# A helical minibinder on the surface of EspC

The surface covered by the binder was a long, mostly helical face of EspC, an excreted virulence factor associated with type VII (ESX) secretion in actinomycetes. It was rich in leucine, methionine and other nonpolar residues, and the 84-residue binder lay against it with three helices. A structure prediction model supplied all the structures and binding outcomes described here, and none was measured.

Target sequence: MSADLVITEDMLAHMAGTFDDLGESAEEVAPQLPISVDGGIATDIITDLMGTLDYAGSTFAANCHGCADNLRTLVANHQENEATVMEYLHGLKEQMS

Starting binder: DDDDDPDEEEEIVELIAKIIAIMISNVPNDGDPDELIDRAYSLLDRGRRASDDNPQAKKILPILEAHIEKLEGTYAQFGKISFD

In silico complex, binder last:
Amino acid sequence: MSADLVITEDMLAHMAGTFDDLGESAEEVAPQLPISVDGGIATDIITDLMGTLDYAGSTFAANCHGCADNLRTLVANHQENEATVMEYLHGLKEQMS
Amino acid sequence: DDDDDPDEEEEIVELIAKIIAIMISNVPNDGDPDELIDRAYSLLDRGRRASDDNPQAKKILPILEAHIEKLEGTYAQFGKISFD
Repeated sequence: MSADLVITEDMLAHMAGTFDDLGESAEEVAPQLPISVDGGIATDIITDLMGTLDYAGSTFAANCHGCADNLRTLVANHQENEATVMEYLHGLKEQMS
Repeated sequence: DDDDDPDEEEEIVELIAKIIAIMISNVPNDGDPDELIDRAYSLLDRGRRASDDNPQAKKILPILEAHIEKLEGTYAQFGKISFD
């Protein structure tokens, strides 16, 4: 049991870092978008596309960082109390039902 | 039944995958990623049609397409994290 839980903690920490890396990638989209565009007739469509990308990047990043924060909370709880971590994990699993 | 338990590692991986799915489902924010990507590609297509002779639009739309592809790739990797 303890060895299996240690493996889980290492996997969770790695996954948290991976989620943050993906969030950072999504966050890079907004600052790379053009500030303004004169696309003639297409200006409104291009502006709407840029707004969609800005919103999608922010939303994906928030989801990724949220997952990373949840995983880090699990790791921190395990370092302090193994039984508390197992209760937290089982509580998350029950929410799907 | 005979408790040789080579499945302990598999059971832990399955639990982690379920936890990741729960966390993804419970993120309170809400643009559906598939809908956002589909909307972006739809706007790209409409923008291409509307920008036929506009040099600035023809320059910017490939840049925006690259960003759509980046976000689409980021979302695809999001779904894979729990299994590697």

Each mutant was made from the best design so far, called the reference, and compared with it. The starting binder was the first reference.

## 1. G47F

The G47F replacement severely compromised predicted affinity for the target. Gly47, in the binder's second helix, had only grazed the target's Ala42 and Ile45, and the mutant could not be placed with confidence. Glycine lets helices approach closely, so there was probably no room for a phenyl ring. The reference was kept.

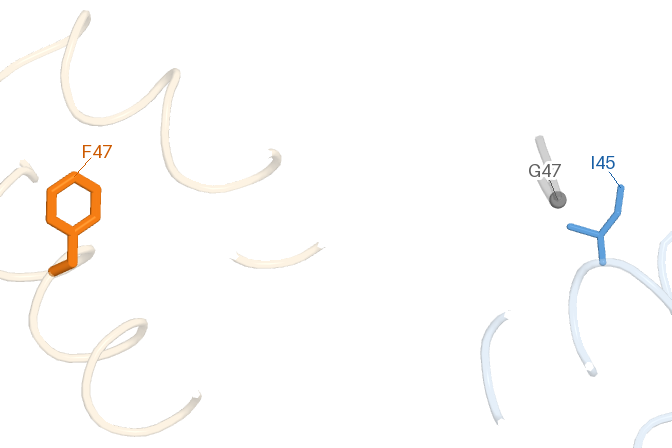
G47F near the target's Ile45, with the mutant laid onto the earlier design's pose; in the close-ups, the old side chain is gray, the new one orange and target residues blue. Each close-up shows one of several predicted models, with close polar atoms joined by dashes; the description keeps to bonds found in a majority of the models.

## 2. H67Y and Q77T

Given H67Y and Q77T, the binder was predicted to bind the target worse, and neither was retained. In the third helix, Tyr67 kept the histidine's contacts with the target's Val29, Gln32 and Leu33 and added a hydrogen bond to Gln32. Thr77, like the glutamine, rested on the target's Leu22. However, the binder's Leu71 lost touch with the target's Ala56, hinting at a shift in packing that could not be assigned to either replacement.

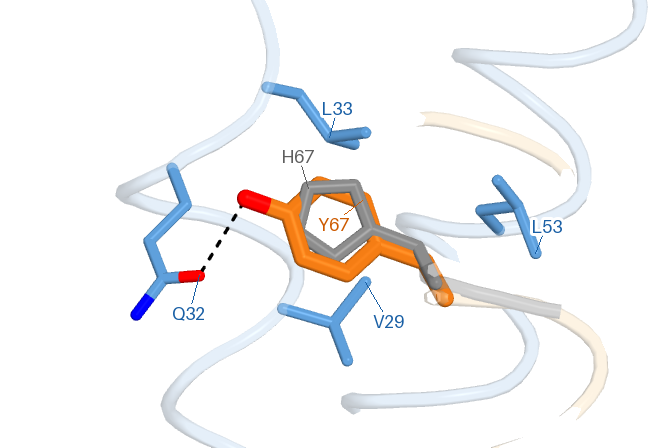
H67Y with the target's Val29, Gln32, Leu33 and Leu53.

## 3. M23I and L36V

With M23I and L36V, predicted affinity fell, and the reference stood. Met23, in the first helix, had reached the target's Asn70 and Leu71, whereas isoleucine met Cys67 instead. Leu36, in the second helix, had lain against the target's Tyr55 and Ala56, but valine only brushed Ala56. The binder's Arg39 also lost its packing against Thr52, and its own Leu71 parted from Ala56 and Gly57. Both new side chains were shorter and β-branched, and either may have lacked the necessary reach.

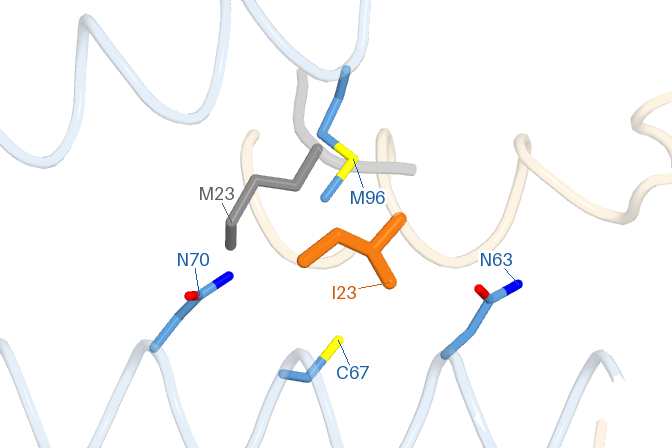
M23I with the target's Asn63, Cys67, Asn70 and Met96, the old binder laid onto the new pose.

## 4. P55E

Modelled binding of the P55E mutant was on a par with the reference, which remained in place. Position 55, at the start of the binder's third helix, made no lasting contact with the target as proline or as glutamate. Both residues suit the first turn of a helix, which may explain the tolerance.

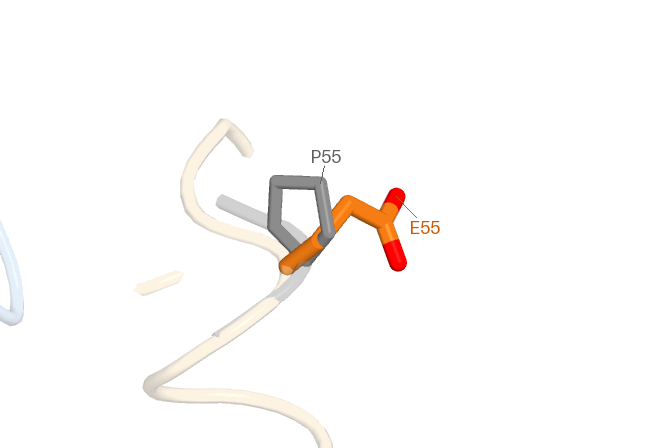
P55E, with no target residue close enough to be drawn.

## 5. A40E and I60W

With A40E and I60W together, predicted binding suffered greatly, and the pair was discarded. Ala40, in the second helix, had lightly touched the target's Leu49, Thr52 and Leu53. Ile60, in the third, had fitted against Pro34, Val37 and Ile46. No reliable arrangement emerged for the mutant. A charge beside leucines or a bulky indole in an isoleucine's space could each have been responsible.

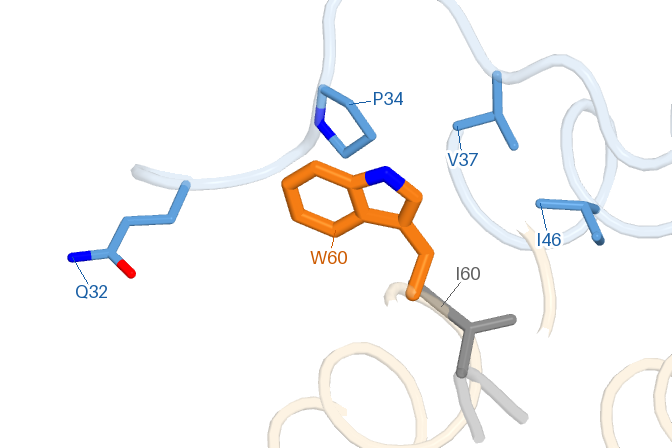
I60W with the target's Gln32, Pro34, Val37 and Ile46.

## 6. E8K and L61G

The E8K and L61G replacements sharply reduced expected affinity and were not kept. Glu8, in the binder's opening loop, had no persistent partner, whereas Leu61, in the third helix, had leaned on the target's Ile46. The mutant's position on the target was uncertain. Glycine removes a nonpolar side chain and destabilizes helices, making it the likelier cause, although the charge reversal was not tested separately.

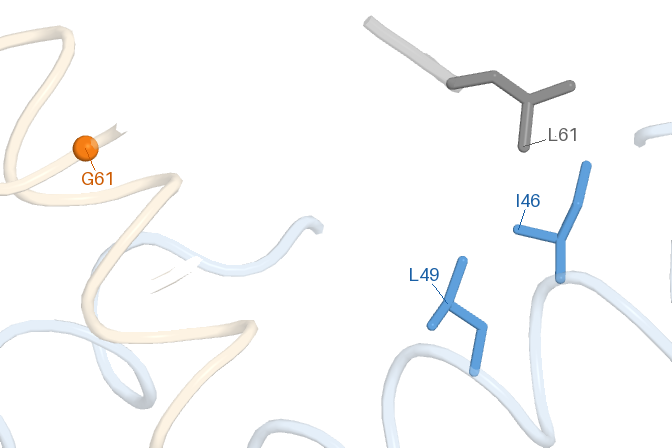
L61G near the target's Ile46 and Leu49, with the mutant laid onto the earlier design's pose.

## 7. L36Y

A binder given L36Y was expected to bind less well, so Leu36 stayed. Tyrosine met the same target residues as leucine, Tyr55 and Ala56. Elsewhere, the binder's Ile16 gained the target's Leu74, while the binder's Leu71 lost Ala56. The larger ring may have disturbed the fit around that alanine. Together with the earlier mutant containing valine, this suggested that leucine was about the size the site could use.

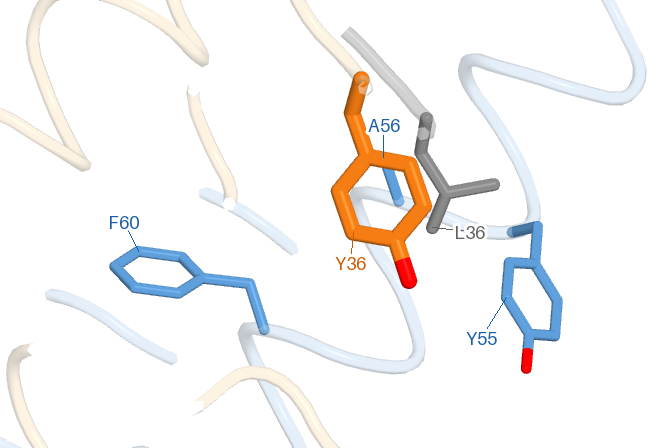
L36Y with the target's Tyr55, Ala56 and Phe60.

## 8. N54S

With N54S, predicted affinity stayed about where it was, and the reference was unchanged. Asn54, in the loop between the second and third helices, had touched the target's Gly39 and formed a hydrogen bond to its backbone. Serine preserved the touch without the bond. That bond apparently contributed little, as is common where water can serve as an alternative partner.

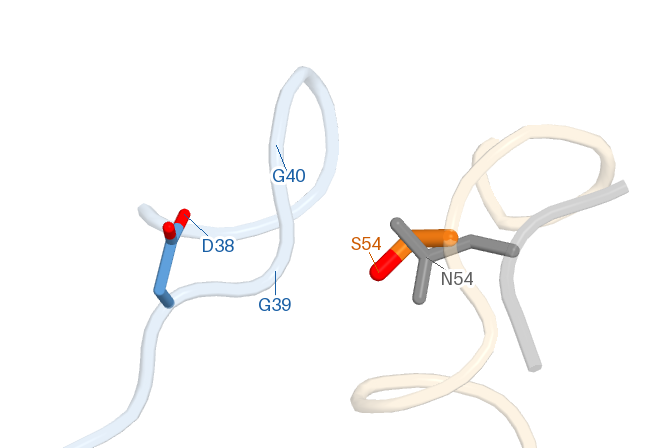
N54S with the target's Asp38, Gly39 and Gly40.

## 9. I68L

For the I68L mutant, the computed result was a loss of binding relative to the reference, and isoleucine was retained. Ile68, in the third helix, had spanned the target's Leu49 and Leu53, but leucine reached only Leu53. The binder's Leu71 again lost the target's Ala56. Since these isomers differ in branching rather than size, shape seemed to matter here beyond hydrophobicity.

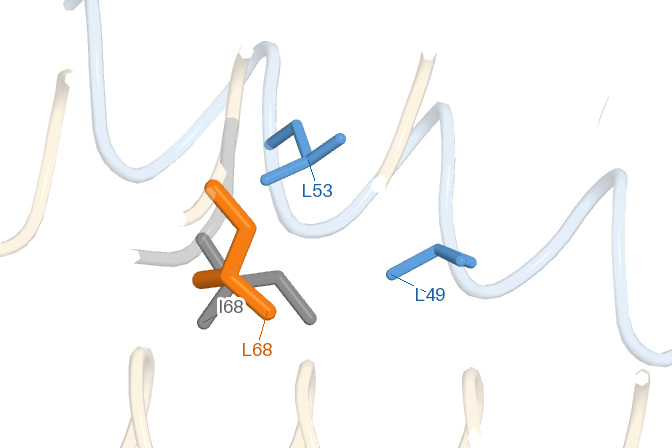
I68L with the target's Leu49 and Leu53.

## 10. V27L and L64F

Under V27L and L64F, predicted binding deteriorated badly, and both were dropped. Val27, in the loop after the first helix, had contacted the target's Asn63. Leu64, in the third helix, had nestled among Leu49, Met50 and Leu53. The mutant yielded no trustworthy complex. Both replacements added bulk, and crowding by the rigid ring at position 64 was a plausible but unproven explanation.

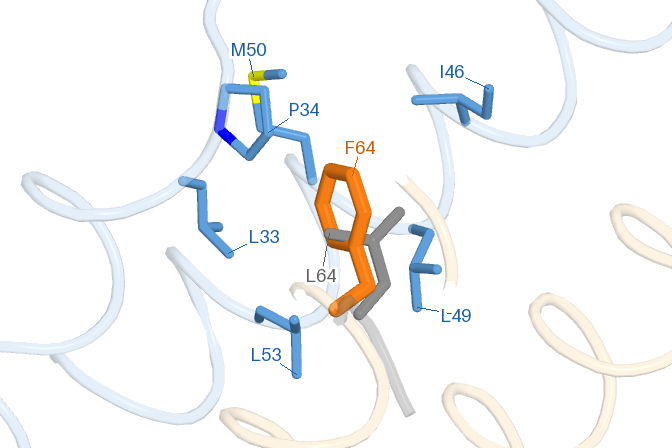
L64F with the target's Leu33, Pro34, Ile46, Leu49, Met50 and Leu53.

## 11. I19V

The I19V replacement boosted predicted affinity, and this mutant became the reference. Ile19, in the first helix, had rested on the target's Leu89, while the smaller valine touched both Leu89 and Leu92. The binder's Ile16 gained the target's Leu74, and its Val27 left Asn63. Removing one carbon may have let the helix settle more closely. The Leu74 contact alone was no guarantee of improvement, having also appeared with L36Y.

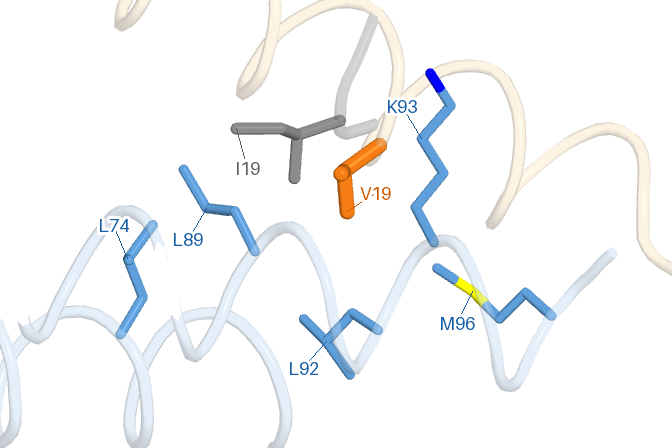
I19V with the target's Leu74, Leu89, Leu92, Lys93 and Met96.

## 12. N26F and I81L

Given N26F and I81L, the binder was predicted to bind far worse, and the I19V reference stood. Asn26, just after the first helix, had lain against the target's Met96 and hydrogen-bonded to its backbone, whereas phenylalanine found no steady partner. In the binder's tail, Ile81 had covered Met15, Thr18, Phe19 and Leu22, of which leucine kept only Thr18 and Phe19. The binder's Leu15 and Ile22 also lost Met86 and Lys93, respectively. Weakened packing at either site could have contributed.

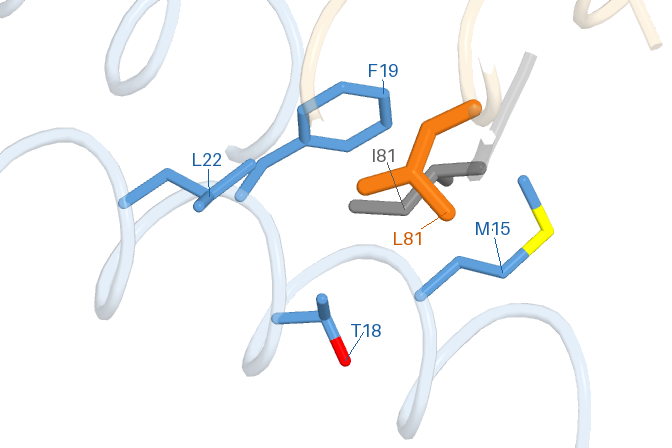
I81L with the target's Met15, Thr18, Phe19 and Leu22.

## 13. I22L and A57I

With I22L and A57I, expected affinity fell steeply, and neither was carried forward. Ile22, in the first helix, had contacted the target's Lys93 and Met96. Ala57, in the third, had just skimmed Gly39 and Ile46. The mutant had no dependable placement. As with Gly47, a small residue may have marked a narrow gap, although altered branching at position 22 could also have mattered.

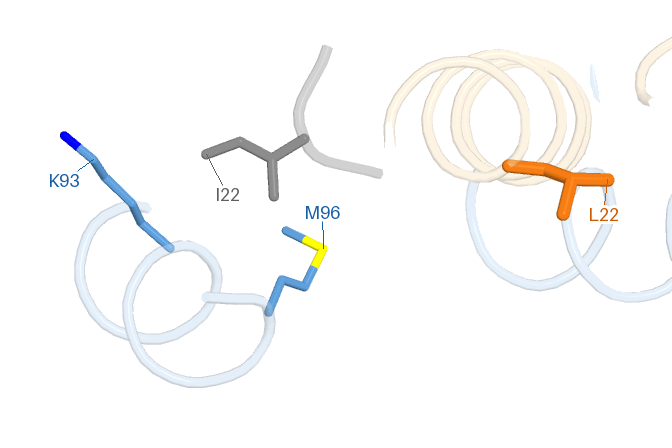
I22L near the target's Lys93 and Met96, with the mutant laid onto the earlier design's pose.

## 14. L44M

Predicted binding of the L44M mutant roughly matched the reference, which kept its leucine. Both side chains, projecting from the second helix, met the target's Leu49, and flexible methionine presumably filled much the same space. The binder's Ile24 gained the target's Phe19, and its Glu9 no longer lay near the like-charged Glu82, without evident net benefit.

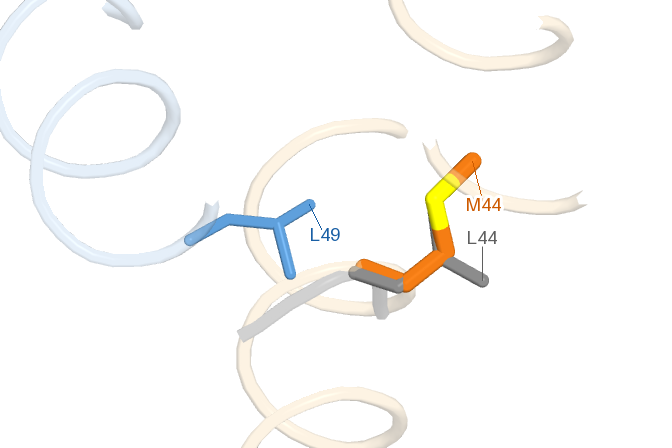
L44M with the target's Leu49.

## 15. I12R and R46V

With I12R and R46V, modelled binding suffered heavily, and the reference was retained. Ile12, in the first helix, had packed against the target's Glu82 and Met86. Arginine kept only Met86 and formed no salt bridge with the glutamate. In the second helix, Val46 touched the target's Ile45 as arginine had. These modest contact changes did not explain so large a decline, though a charge in a nonpolar site or valine's low helix propensity may have contributed.

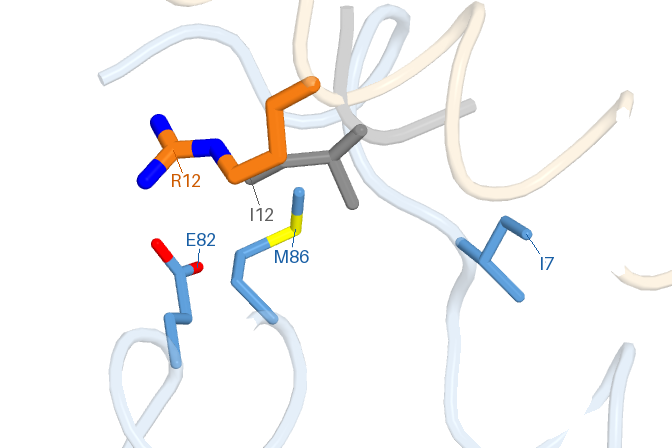
I12R with the target's Ile7, Glu82 and Met86.

## 16. V13D and G73S

The V13D and G73S replacements raised predicted affinity, and both entered the reference. Val13, in the first helix, had touched the target's Leu5 and Ile7. Aspartate kept these, added Val6 and hydrogen-bonded to the backbone of Ile7. Position 73, in the third helix, had no steady target contact before or after. The binder's Ile24 gained Phe19, while Asn54 lost its bond to Gly39. Aspartate may have secured the target's N-terminal loop, and serine may have steadied the helix, but their effects were not separated.

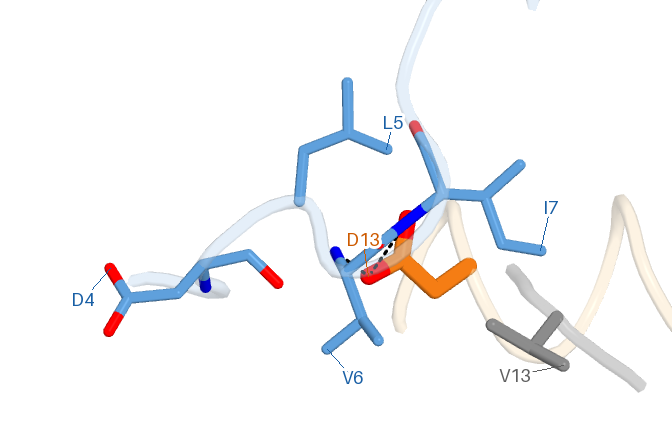
V13D with the target's Asp4, Leu5, Val6 and Ile7.

## The resulting design

The best design carried V13D, I19V and G73S. It was predicted to bind far better than the starting binder, with a confidently modelled interface.

Final binder: DDDDDPDEEEEIDELIAKVIAIMISNVPNDGDPDELIDRAYSLLDRGRRASDDNPQAKKILPILEAHIEKLESTYAQFGKISFD

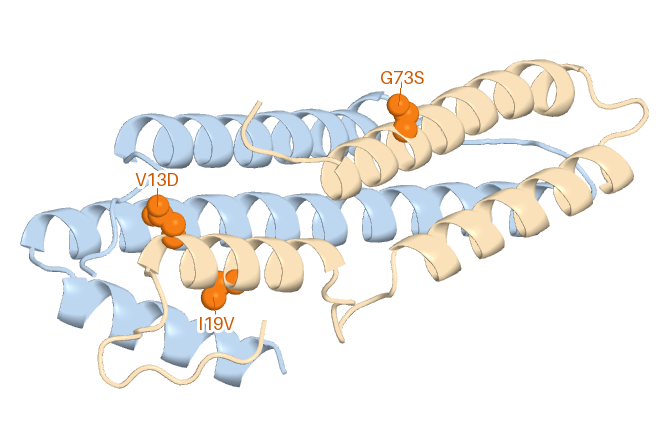
The whole final complex, with the target pale blue, the binder pale orange and side chains differing from the start shown as orange spheres.

## What the target asked of a binder

The predictions favored closely fitted nonpolar side chains over an extended surface. In the binder's first helix, Ile12, Leu15, Ile16 and Val19 covered the target's stretch from Glu82 to Leu92, with valine preferred to isoleucine at position 19, and the long Met23 reached Cys67, Asn70 and Leu71. The binder's Leu36, Leu43, Ile60, Leu61, Leu64, Ile68 and Leu71 supplied aliphatic packing across the target from Ala26 to Gly57. The binder's Phe78, Ile81 and Phe83 covered the patch around Met15 and Phe19.

Polar contacts were selectively useful. The binder's Asp13, bonded to the target's Ile7 backbone, belonged to a favored pair of replacements, whereas the bond from Asn54 appeared dispensable. Links from the binder's Arg39 to Thr52 and Lys70 to Glu28 persisted but were never tested directly. Positions 44, 54 and 55 tolerated the alternatives tried.

The predictions argued most directly against a large ring at position 47, tyrosine at 36 and leucine at 68. Paired replacements also suggested avoiding extra bulk at 40, 57, 60 and 64, charge at 12 and 40, glycine at 61, and lost packing at 23, 26 and 81. Overall, they favored side chains whose size and branching matched the available space, with polar groups placed where the target offered a partner.